An antibody Fv against a Panacea domain-containing protein

The starting design is an antibody Fv that sits across helices and an acidic loop of its target, a Panacea domain-containing protein from the Terrabacteria group.

Target sequence: MHSVLNVARYVVEHCPDLTAMKLEKLVYYCQSWALVWDGKPLFKEDFEAWANGPVCPALYKTHIHQFSISNDFLKDYQGDFDEDELETMNAVIKFYGNKNAIYLSELTHKERPWKETRGDLPLGSRSNKVIPELLMQDYYGGL

Starting design: VH: DVQLQESGPSLVKPSQTLSLTCSVTGDSIISFLGSWIRKFPGNRLEYMGYVDFFENTSYNPSLKSRISITRDTSKNQYYLDLNSVTTEDTATYYCANKSMRYWGQGTLVTVSA VL: DIVLTQSPATLSVTPGNSVSLSCRASQSIGDNLHWYQQKSHESPRLLIKYADTLESGIPSRFRGRGRGTRFRLSINSVETEDFGMYFCQQRRSGPATFGGGTKLEIK

Predicted starting complex, target first:
């Protein structure tokens, strides 16, 4: 089992010109598709249904007050990933990595895991509710 | 839940292309990563490759450039093409998802003159 | 390619007794070792994923252990439906590979 910081470092290494918001969304999709394709999460840290989409607080703490993510961000957090995990993360980066942070945020707002975790909360309101892994796996597995 | 079924010819001549279809039924659409595995006479299993939901592919290097795996989302199907077959390609062919929790029933393909 | 060596090739057991099957990897694969059962004229069935995690719907008499290069599948109190072939598989390093299998047969 890896840390969310190992996955975030992998995304930084393979996706140029990241904002902190885009990094959070790409790491979210890495975890989601690992649940679907590999039958296990990449890391144990949770995502919460924040106003601008899913955010992992453990990752958020490392980039708080930053807008842009430098190429050396989390450089000491290299992961020792299995081939099946690398295949999953590479597919996520290839598909989602060309989309900007606003596009990805809006996409997560349309998807059940964020949307159902928010419930009746007004758009833009604060929330720290945890997005269940089973909901992520069920939704993305049924696309 | 999810069911997979292989279909295609049971007999193929050497040097031809072996073409198989995997049909996915049950729930209408899943984020399927379609893998192909074959079992040779003598119980040896070989992983062949996959195509994922985003249409990326990955192939076993032992199959070199002979293999192609594709999908058709509108039909809930994915396909195996294996070019230039020999009698050594005689095997039971299975489709499965990436974690190999779901398997098709398998189809025996014999390569013979 | 990573070679998985299963032993014994054949294991004869009386129902009700317990057995243990071995899978050895040619190099470390961490915990990326999966166990499948295949009965005659059936498809493989996933039993254990990632060395020790029981797949949903698999009876608790099946147990996986191991890490690195040495792995075991245990079956407590073998039942008649357990007879068949057992394969290990790794997906740590490409290409994915399978062991040669252990045949579990009635004594």
């Amino acid at each position: 089992m890896h840390s969310v910081l190992n996955v975030a470092r992998y995304v930084v290494e393979h996706c140029p010109d990241l904002t902190a918001m885009k990094l959070e969304k790409l790491v979210y999709y890495c975890q989601s598709w690992a649940l679907v394709w590999d039958g296990k999460p990449l890391f144990k840290e949770d995502f919460e249904a924040w106003a601008n989409g899913p955010v992992c607080p453990a990752l958020y703490k490392t980039h708080i007050h930053q807008f842009s993510i430098s190429n050396d961000f989390l450089k000491d957090y290299q992961g020792d990933f299995d081939e099946d995990e690398l295949e999953t993360m590479n597919a996520v980066i290839k598909f989602y990595g060309n989309k900007n942070a606003i596009y990805l945020s809006e996409l997560t707002h349309k998807e059940r895991p964020w949307k159902e975790t928010r419930g009746d909360l007004p758009l833009g309101s604060r929330s720290n509710k945890v997005i269940p892994e089973l909901l992520m796996q069920d939704y993305y597995g049924g696309l | 839940d999810v069911q997979l079924q292989e279909s295609g010819p049971s007999l193929v001549k050497p040097s031809q292309t072996l073409s198989l279809t995997c049909s996915v039924t049950g729930d209408s659409i899943i984020s399927f990563l379609g893998s192909w595995i074959r079992k040779f006479p003598g119980n040896r299993l070989e992983y062949m490759g996959y195509v994922d939901f985003f249409e990326n592919t990955s192939y076993n290097p032992s199959l070199k450039s002979r293999i192609s795996i594709t999908r058709d989302t509108s039909k809930n199907q994915y396909y195996l093409d294996l070019n230039s077959v020999t009698t050594e390609d005689t095997a039971t062919y299975y489709c499965a998802n990436k974690s190999m929790r779901y398997w098709g029933q398998g189809t025996l393909v014999t390569v013979s003159a | 390619d990573i070679v998985l060596t299963q032993s014994p090739a054949t294991l004869s057991v009386t129902p009700g007794n317990s057995v243990s099957l071995s899978c050895r990897a040619s190099q470390s694969i961490g915990d990326n070792l999966h166990w499948y059962q295949q009965k005659s004229h059936e498809s493989p069935r996933l039993l254990i994923k990632y060395a020790d995690t029981l797949e949903s719907g698999i009876p608790s008499r099946f147990r996986g252990r191991g890490r690195g290069t040495r792995f075991r599948l245990s079956i407590n109190s073998v039942e008649t439906e357990d007879f068949g072939m057992y394969f290990c598989q790794q997906r740590r390093s490409g290409p994915a590979t399978f062991g040669g299998g252990t045949k579990l047969e009635i004594k």

Each effect described comes from a model's assessment of a predicted interface, so structures and outcomes alike are computed, not measured. Binder residues are marked HC (heavy chain) or LC (light chain), and unmarked residues are the target's. Numbering is sequential along each chain and follows no antibody scheme.

The HC loops cover a hydrophobic patch around W33, W37 and F95, while HC K98 reaches between D38 and E87. The LC faces the acidic stretch from D80 to D84. This design is the first incumbent, the best so far, on which the next round builds.

Round 1 combines HC L33P, HC F54D, HC N56T and LC N32T. HC L33 rests on W37, and HC F54 against W33, W37, A91, F95 and Y96. HC N56 hydrogen-bonds to K94, and LC N32 to D82 and D84. The set is predicted to weaken binding greatly. No reliable pose emerges. A charge in the hydrophobic patch may be costly, as may lost hydrogen bonds, but these causes cannot be separated.

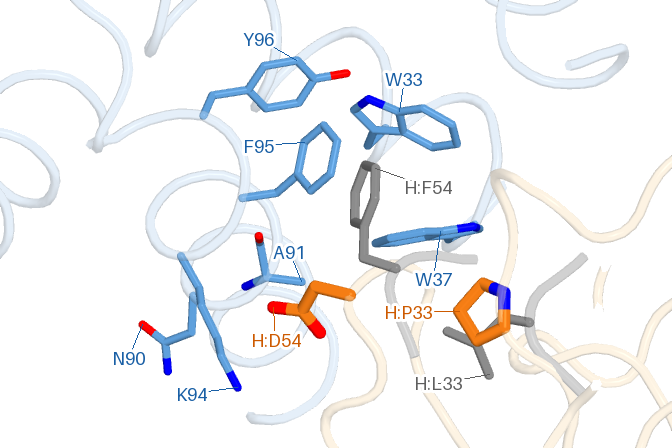
HC F54D and HC L33P overlaid on the earlier pose near W33, W37 and F95, with old side chains gray, new ones orange and target residues blue. Each close-up shows one of several predicted models, with close polar atoms joined by dashes; the text follows the consensus of the predictions, so the two can differ.

Round 2 pairs HC F54N with LC R91Y, replacing the ring on the hydrophobic patch and an arginine salt-bridged to D84. The modelled interaction gets much weaker, and the Fv cannot be placed with confidence. Giving up nonpolar contact and a charge pair together is a plausible cause.

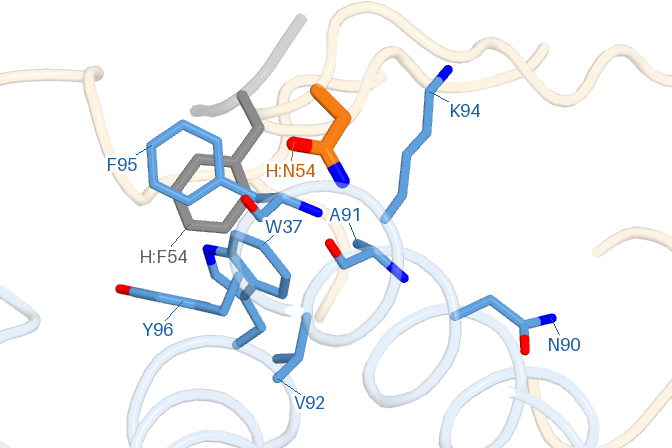
HC F54N overlaid on the earlier pose near W37, A91 and F95.

Round 3 tries HC F54M at the same patch, with LC R92L. LC R92 forms salt bridges to D80 and D82 and a backbone hydrogen bond with E83. The variant is predicted to bind far more weakly. Its pose is uncertain, but methionine remains hydrophobic whereas leucine cannot pair with acids, so suspicion leans toward the lost arginine.

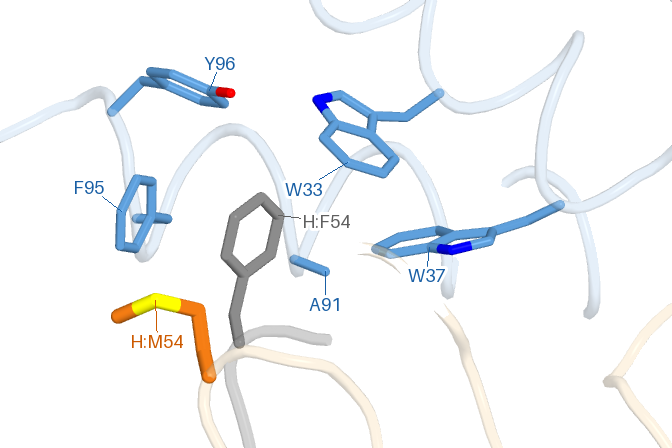
HC F54M overlaid on the earlier pose among W33, W37, F95 and Y96.

Round 4 replaces that ring again, with HC F54T, and adds HC S31G. HC S31 touches W33 and G141 and hydrogen-bonds to W37 and the Y140 backbone. Predicted binding is about the same, and the incumbent stays. HC G31 keeps the backbone bond to W37, HC T54 lies against K94 and F95, and HC I30 gains a backbone bond with L143. New contacts may offset those lost, and the ring appears dispensable in this setting.

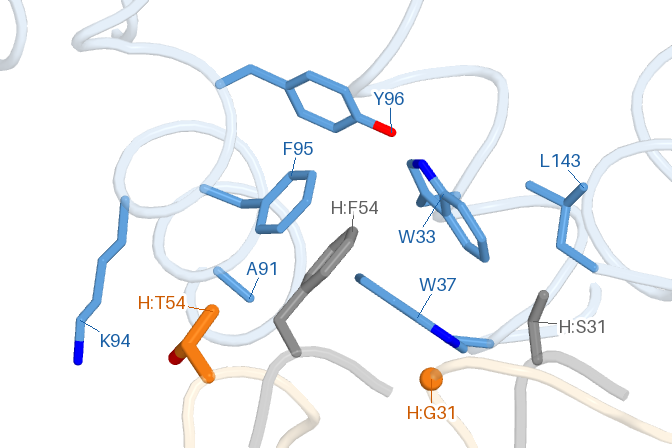
HC F54T and HC S31G with W33, W37, K94 and F95.

In round 5, HC L33P accompanies LC D31L. The HC leucine touches W37, and the LC aspartate sits near the like charge of D82. The pair is predicted to weaken binding. HC P33 still meets W37 and LC L31 makes no lasting contact, while HC S31 loses touch with G141 and LC N32 no longer packs against D82. Proline may distort its loop enough to outweigh any relief from repulsion.

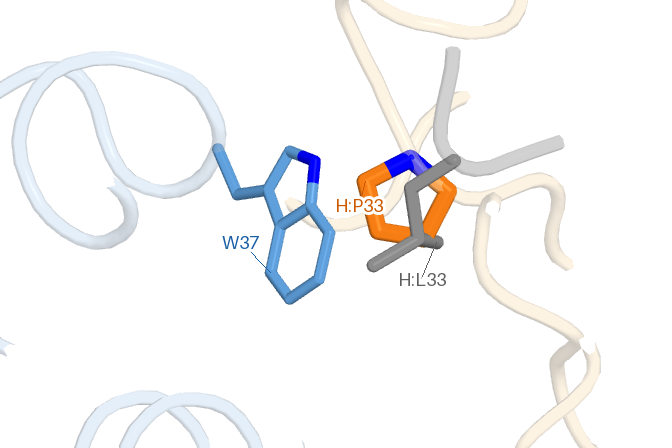
HC L33P beside W37.

Round 6 makes HC I30Q and HC Y50E. The isoleucine grazes L143, and the tyrosine lies against E87. The modelled interaction becomes far weaker, leaving the starting design as incumbent. There is no dependable pose to inspect, though a glutamate beside E87 would probably be repelled.

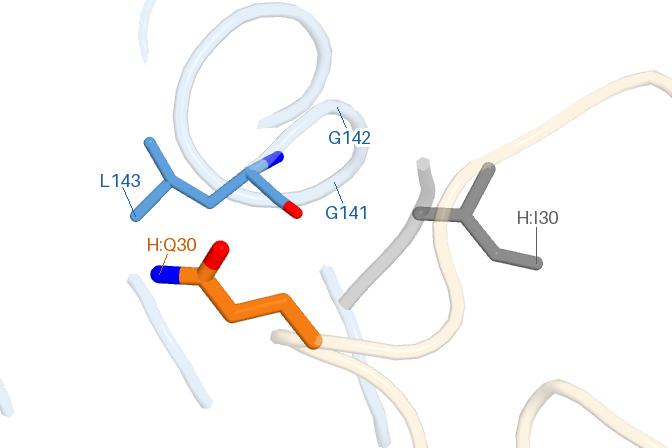
HC I30Q overlaid on the earlier pose near G141, G142 and L143.

Round 7 brings HC I29L, HC F53I, LC G30R and LC R91H. HC I29 brushes L143, HC F53 contacts W33 and L143, LC G30 has no steady partner, and LC R91 pairs with D84. This variant is predicted to bind more tightly and becomes the incumbent. LC R30 forms a salt bridge to D80 and bonds to its backbone, while LC H91 hydrogen-bonds to D84 and the E83 backbone. HC I53 keeps W33, and HC L29 skims G141. The new charge pair on the acidic loop is a likely contributor, though it is not tested alone.

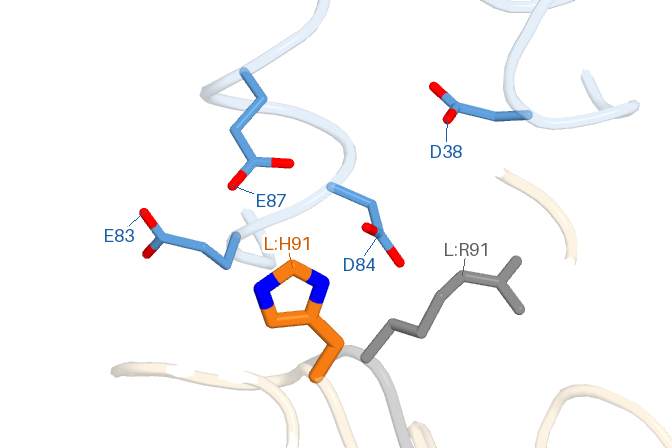
LC R91H with D38, E83, D84 and E87.

Round 8 couples HC N56D with the reversal LC H91R. The asparagine touches A91 and hydrogen-bonds to K94, and the histidine lies against E83 and D84. Together the changes are predicted to strengthen binding, and both are carried forward. HC D56 now makes a salt bridge with K94, and LC R91 restores the one with D84. Complementary charges seem to suit these sites better than neutral hydrogen bonds, so the previous gain may have owed little to the histidine.

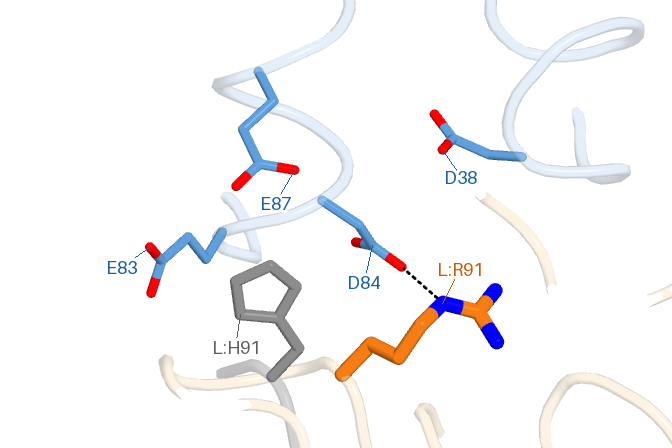
LC H91R with D38, E83, D84 and E87.

Round 9 tests HC S28V and LC S93T. HC S28 touches L143 and hydrogen-bonds to its backbone, whereas LC S93 only grazes E83. The modelled interaction gets weaker, so neither is kept. HC V28 has no stable contact, and LC T93 remains marginal. The likeliest cost is the lost hydrogen bond, which a valine side chain cannot supply.

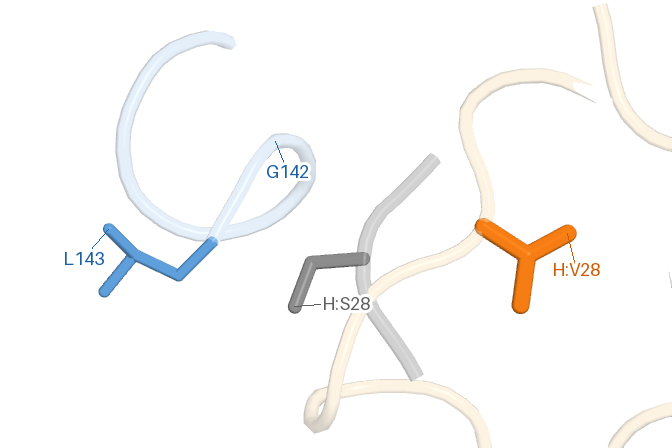
HC S28V near G142 and L143.

Round 10 introduces HC I30T and HC L33F, where the isoleucine just reaches L143 and the leucine rests on W37. The modelled interaction gets stronger, making this the incumbent. HC T30 settles against L143 and hydrogen-bonds to its backbone, and HC F33 spans W37 and A91. Either a polar hold on the end of the target chain or fuller coverage of the hydrophobic patch could account for the gain.

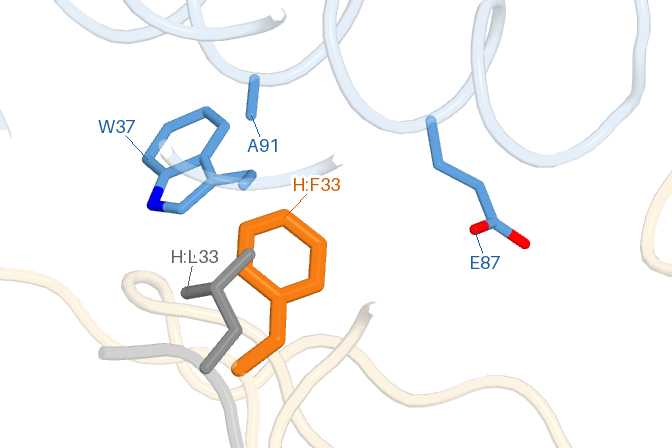
HC L33F with W37, E87 and A91.

The changes in round 11 are HC K98Y and LC G94R. The lysine forms salt bridges with D38 and E87 and hydrogen-bonds to T88 and the D84 backbone, while the glycine hardly meets E83. The variant is predicted to bind much more weakly and is set aside. No trustworthy pose results. Tyrosine probably cannot replace a compact positive group among these acids, although the arginine could also crowd the interface.

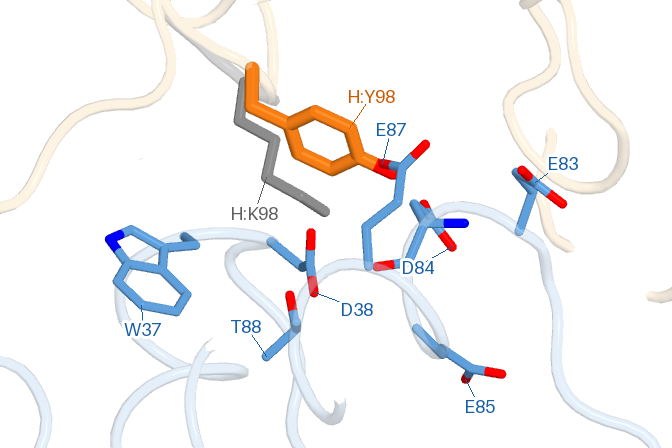
HC K98Y overlaid on the earlier pose among D38, D84, E87 and T88.

Round 12 makes HC T30W and HC F54L. The threonine holds L143, and the phenylalanine now lies on A91, K94 and F95. The modelled interaction is essentially unchanged, and the incumbent remains. HC W30 loses L143, HC L54 keeps K94 and F95, and HC D52 gains a salt bridge to K94. That bridge may compensate, or the threonine's contacts may matter less than they appear to.

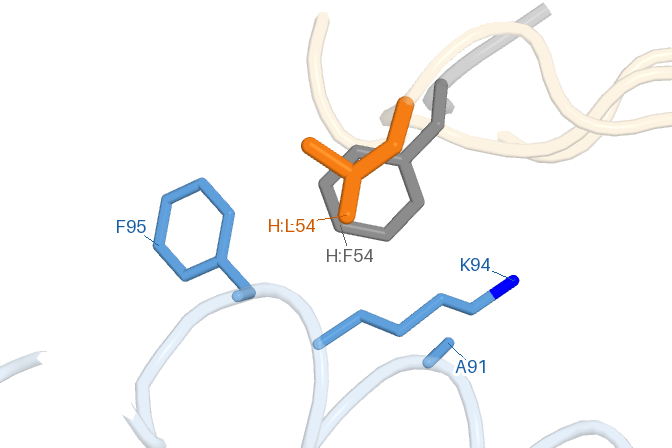
HC F54L with A91, K94 and F95.

Round 13 joins HC D52T to HC S99T. In the incumbent the aspartate has no consistent contact, and the serine touches D38. The pair is predicted to strengthen binding and is adopted. HC T52 meets W37, HC T99 stays on D38, and HC I53 and HC F54 both gain contact with W33. A small neutral side chain at HC 52 may let its loop fit the tryptophans better, but the two changes cannot be credited separately.

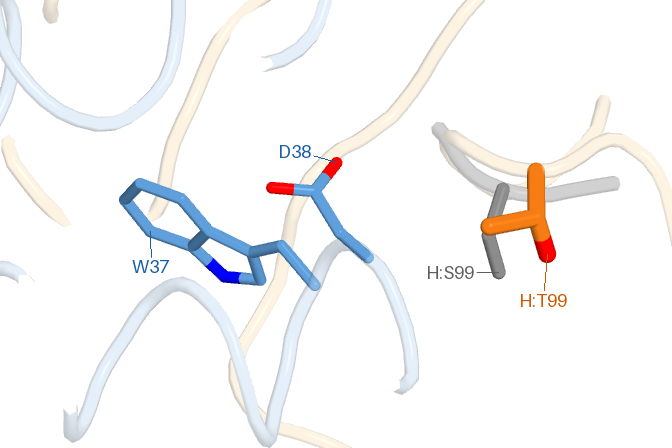
HC S99T beside W37 and D38.

Round 14 tries HC F33N and HC I53L, at residues resting on W37 and W33 respectively. The result is predicted to bind more weakly and is not kept. HC N33 touches and hydrogen-bonds to W37, and HC L53 retains W33. However, HC T52 loses its packing against W37, as does HC K98 against W37 and D38. The new hydrogen bond apparently does not repay the looser fit.

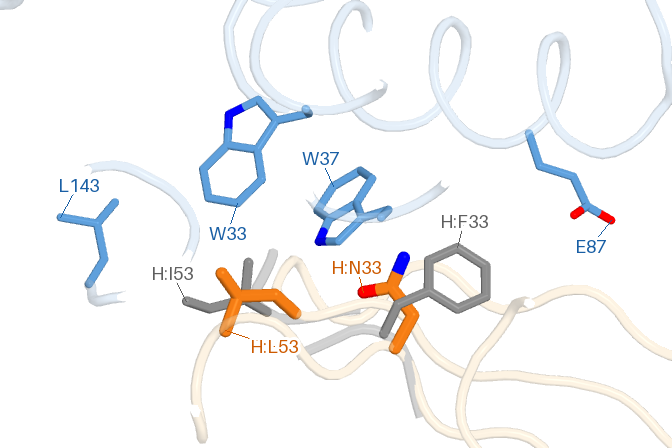
HC I53L and HC F33N with W33, W37, E87 and L143.

The best design overall is that of round 13, which has a confidently modelled interface and is predicted to bind far more tightly than the start. It carries HC I29L, HC I30T, HC L33F, HC D52T, HC F53I, HC N56D, HC S99T and LC G30R.

Final design: VH: DVQLQESGPSLVKPSQTLSLTCSVTGDSLTSFFGSWIRKFPGNRLEYMGYVTIFEDTSYNPSLKSRISITRDTSKNQYYLDLNSVTTEDTATYYCANKTMRYWGQGTLVTVSA VL: DIVLTQSPATLSVTPGNSVSLSCRASQSIRDNLHWYQQKSHESPRLLIKYADTLESGIPSRFRGRGRGTRFRLSINSVETEDFGMYFCQQRRSGPATFGGGTKLEIK

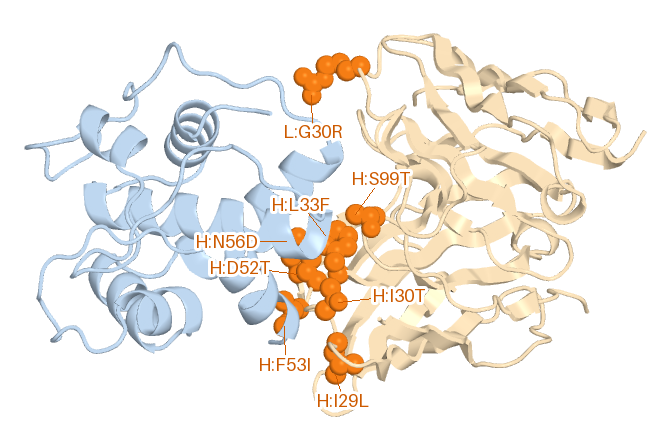
The whole final complex, with the target pale blue, the binder pale orange and side chains that differ from the start as orange spheres.

Because every round combines changes, the preferences at single positions are inferences. The predictions favor positive side chains against the target's acids: lysine at HC 98 between D38 and E87, and arginines at LC 30, LC 91 and LC 92 along D80, D82 and D84, supported by hydrogen bonds from LC N32 and LC Y50. Opposite K94, they favor aspartate at HC 56.

Over W33 and W37, the predictions favor uncharged, close-fitting residues: phenylalanine at HC 33, threonine at HC 52 and isoleucine at HC 53. Phenylalanine at HC 54 covers the patch broadly, though threonine and leucine are tolerated in the combinations tried. Small hydroxyl side chains at HC 28 and perhaps HC 30 suit the L143 backbone. The predictions argue against removing HC K98 or LC R92, placing an acid at HC 50 or HC 54, and putting proline or asparagine at HC 33.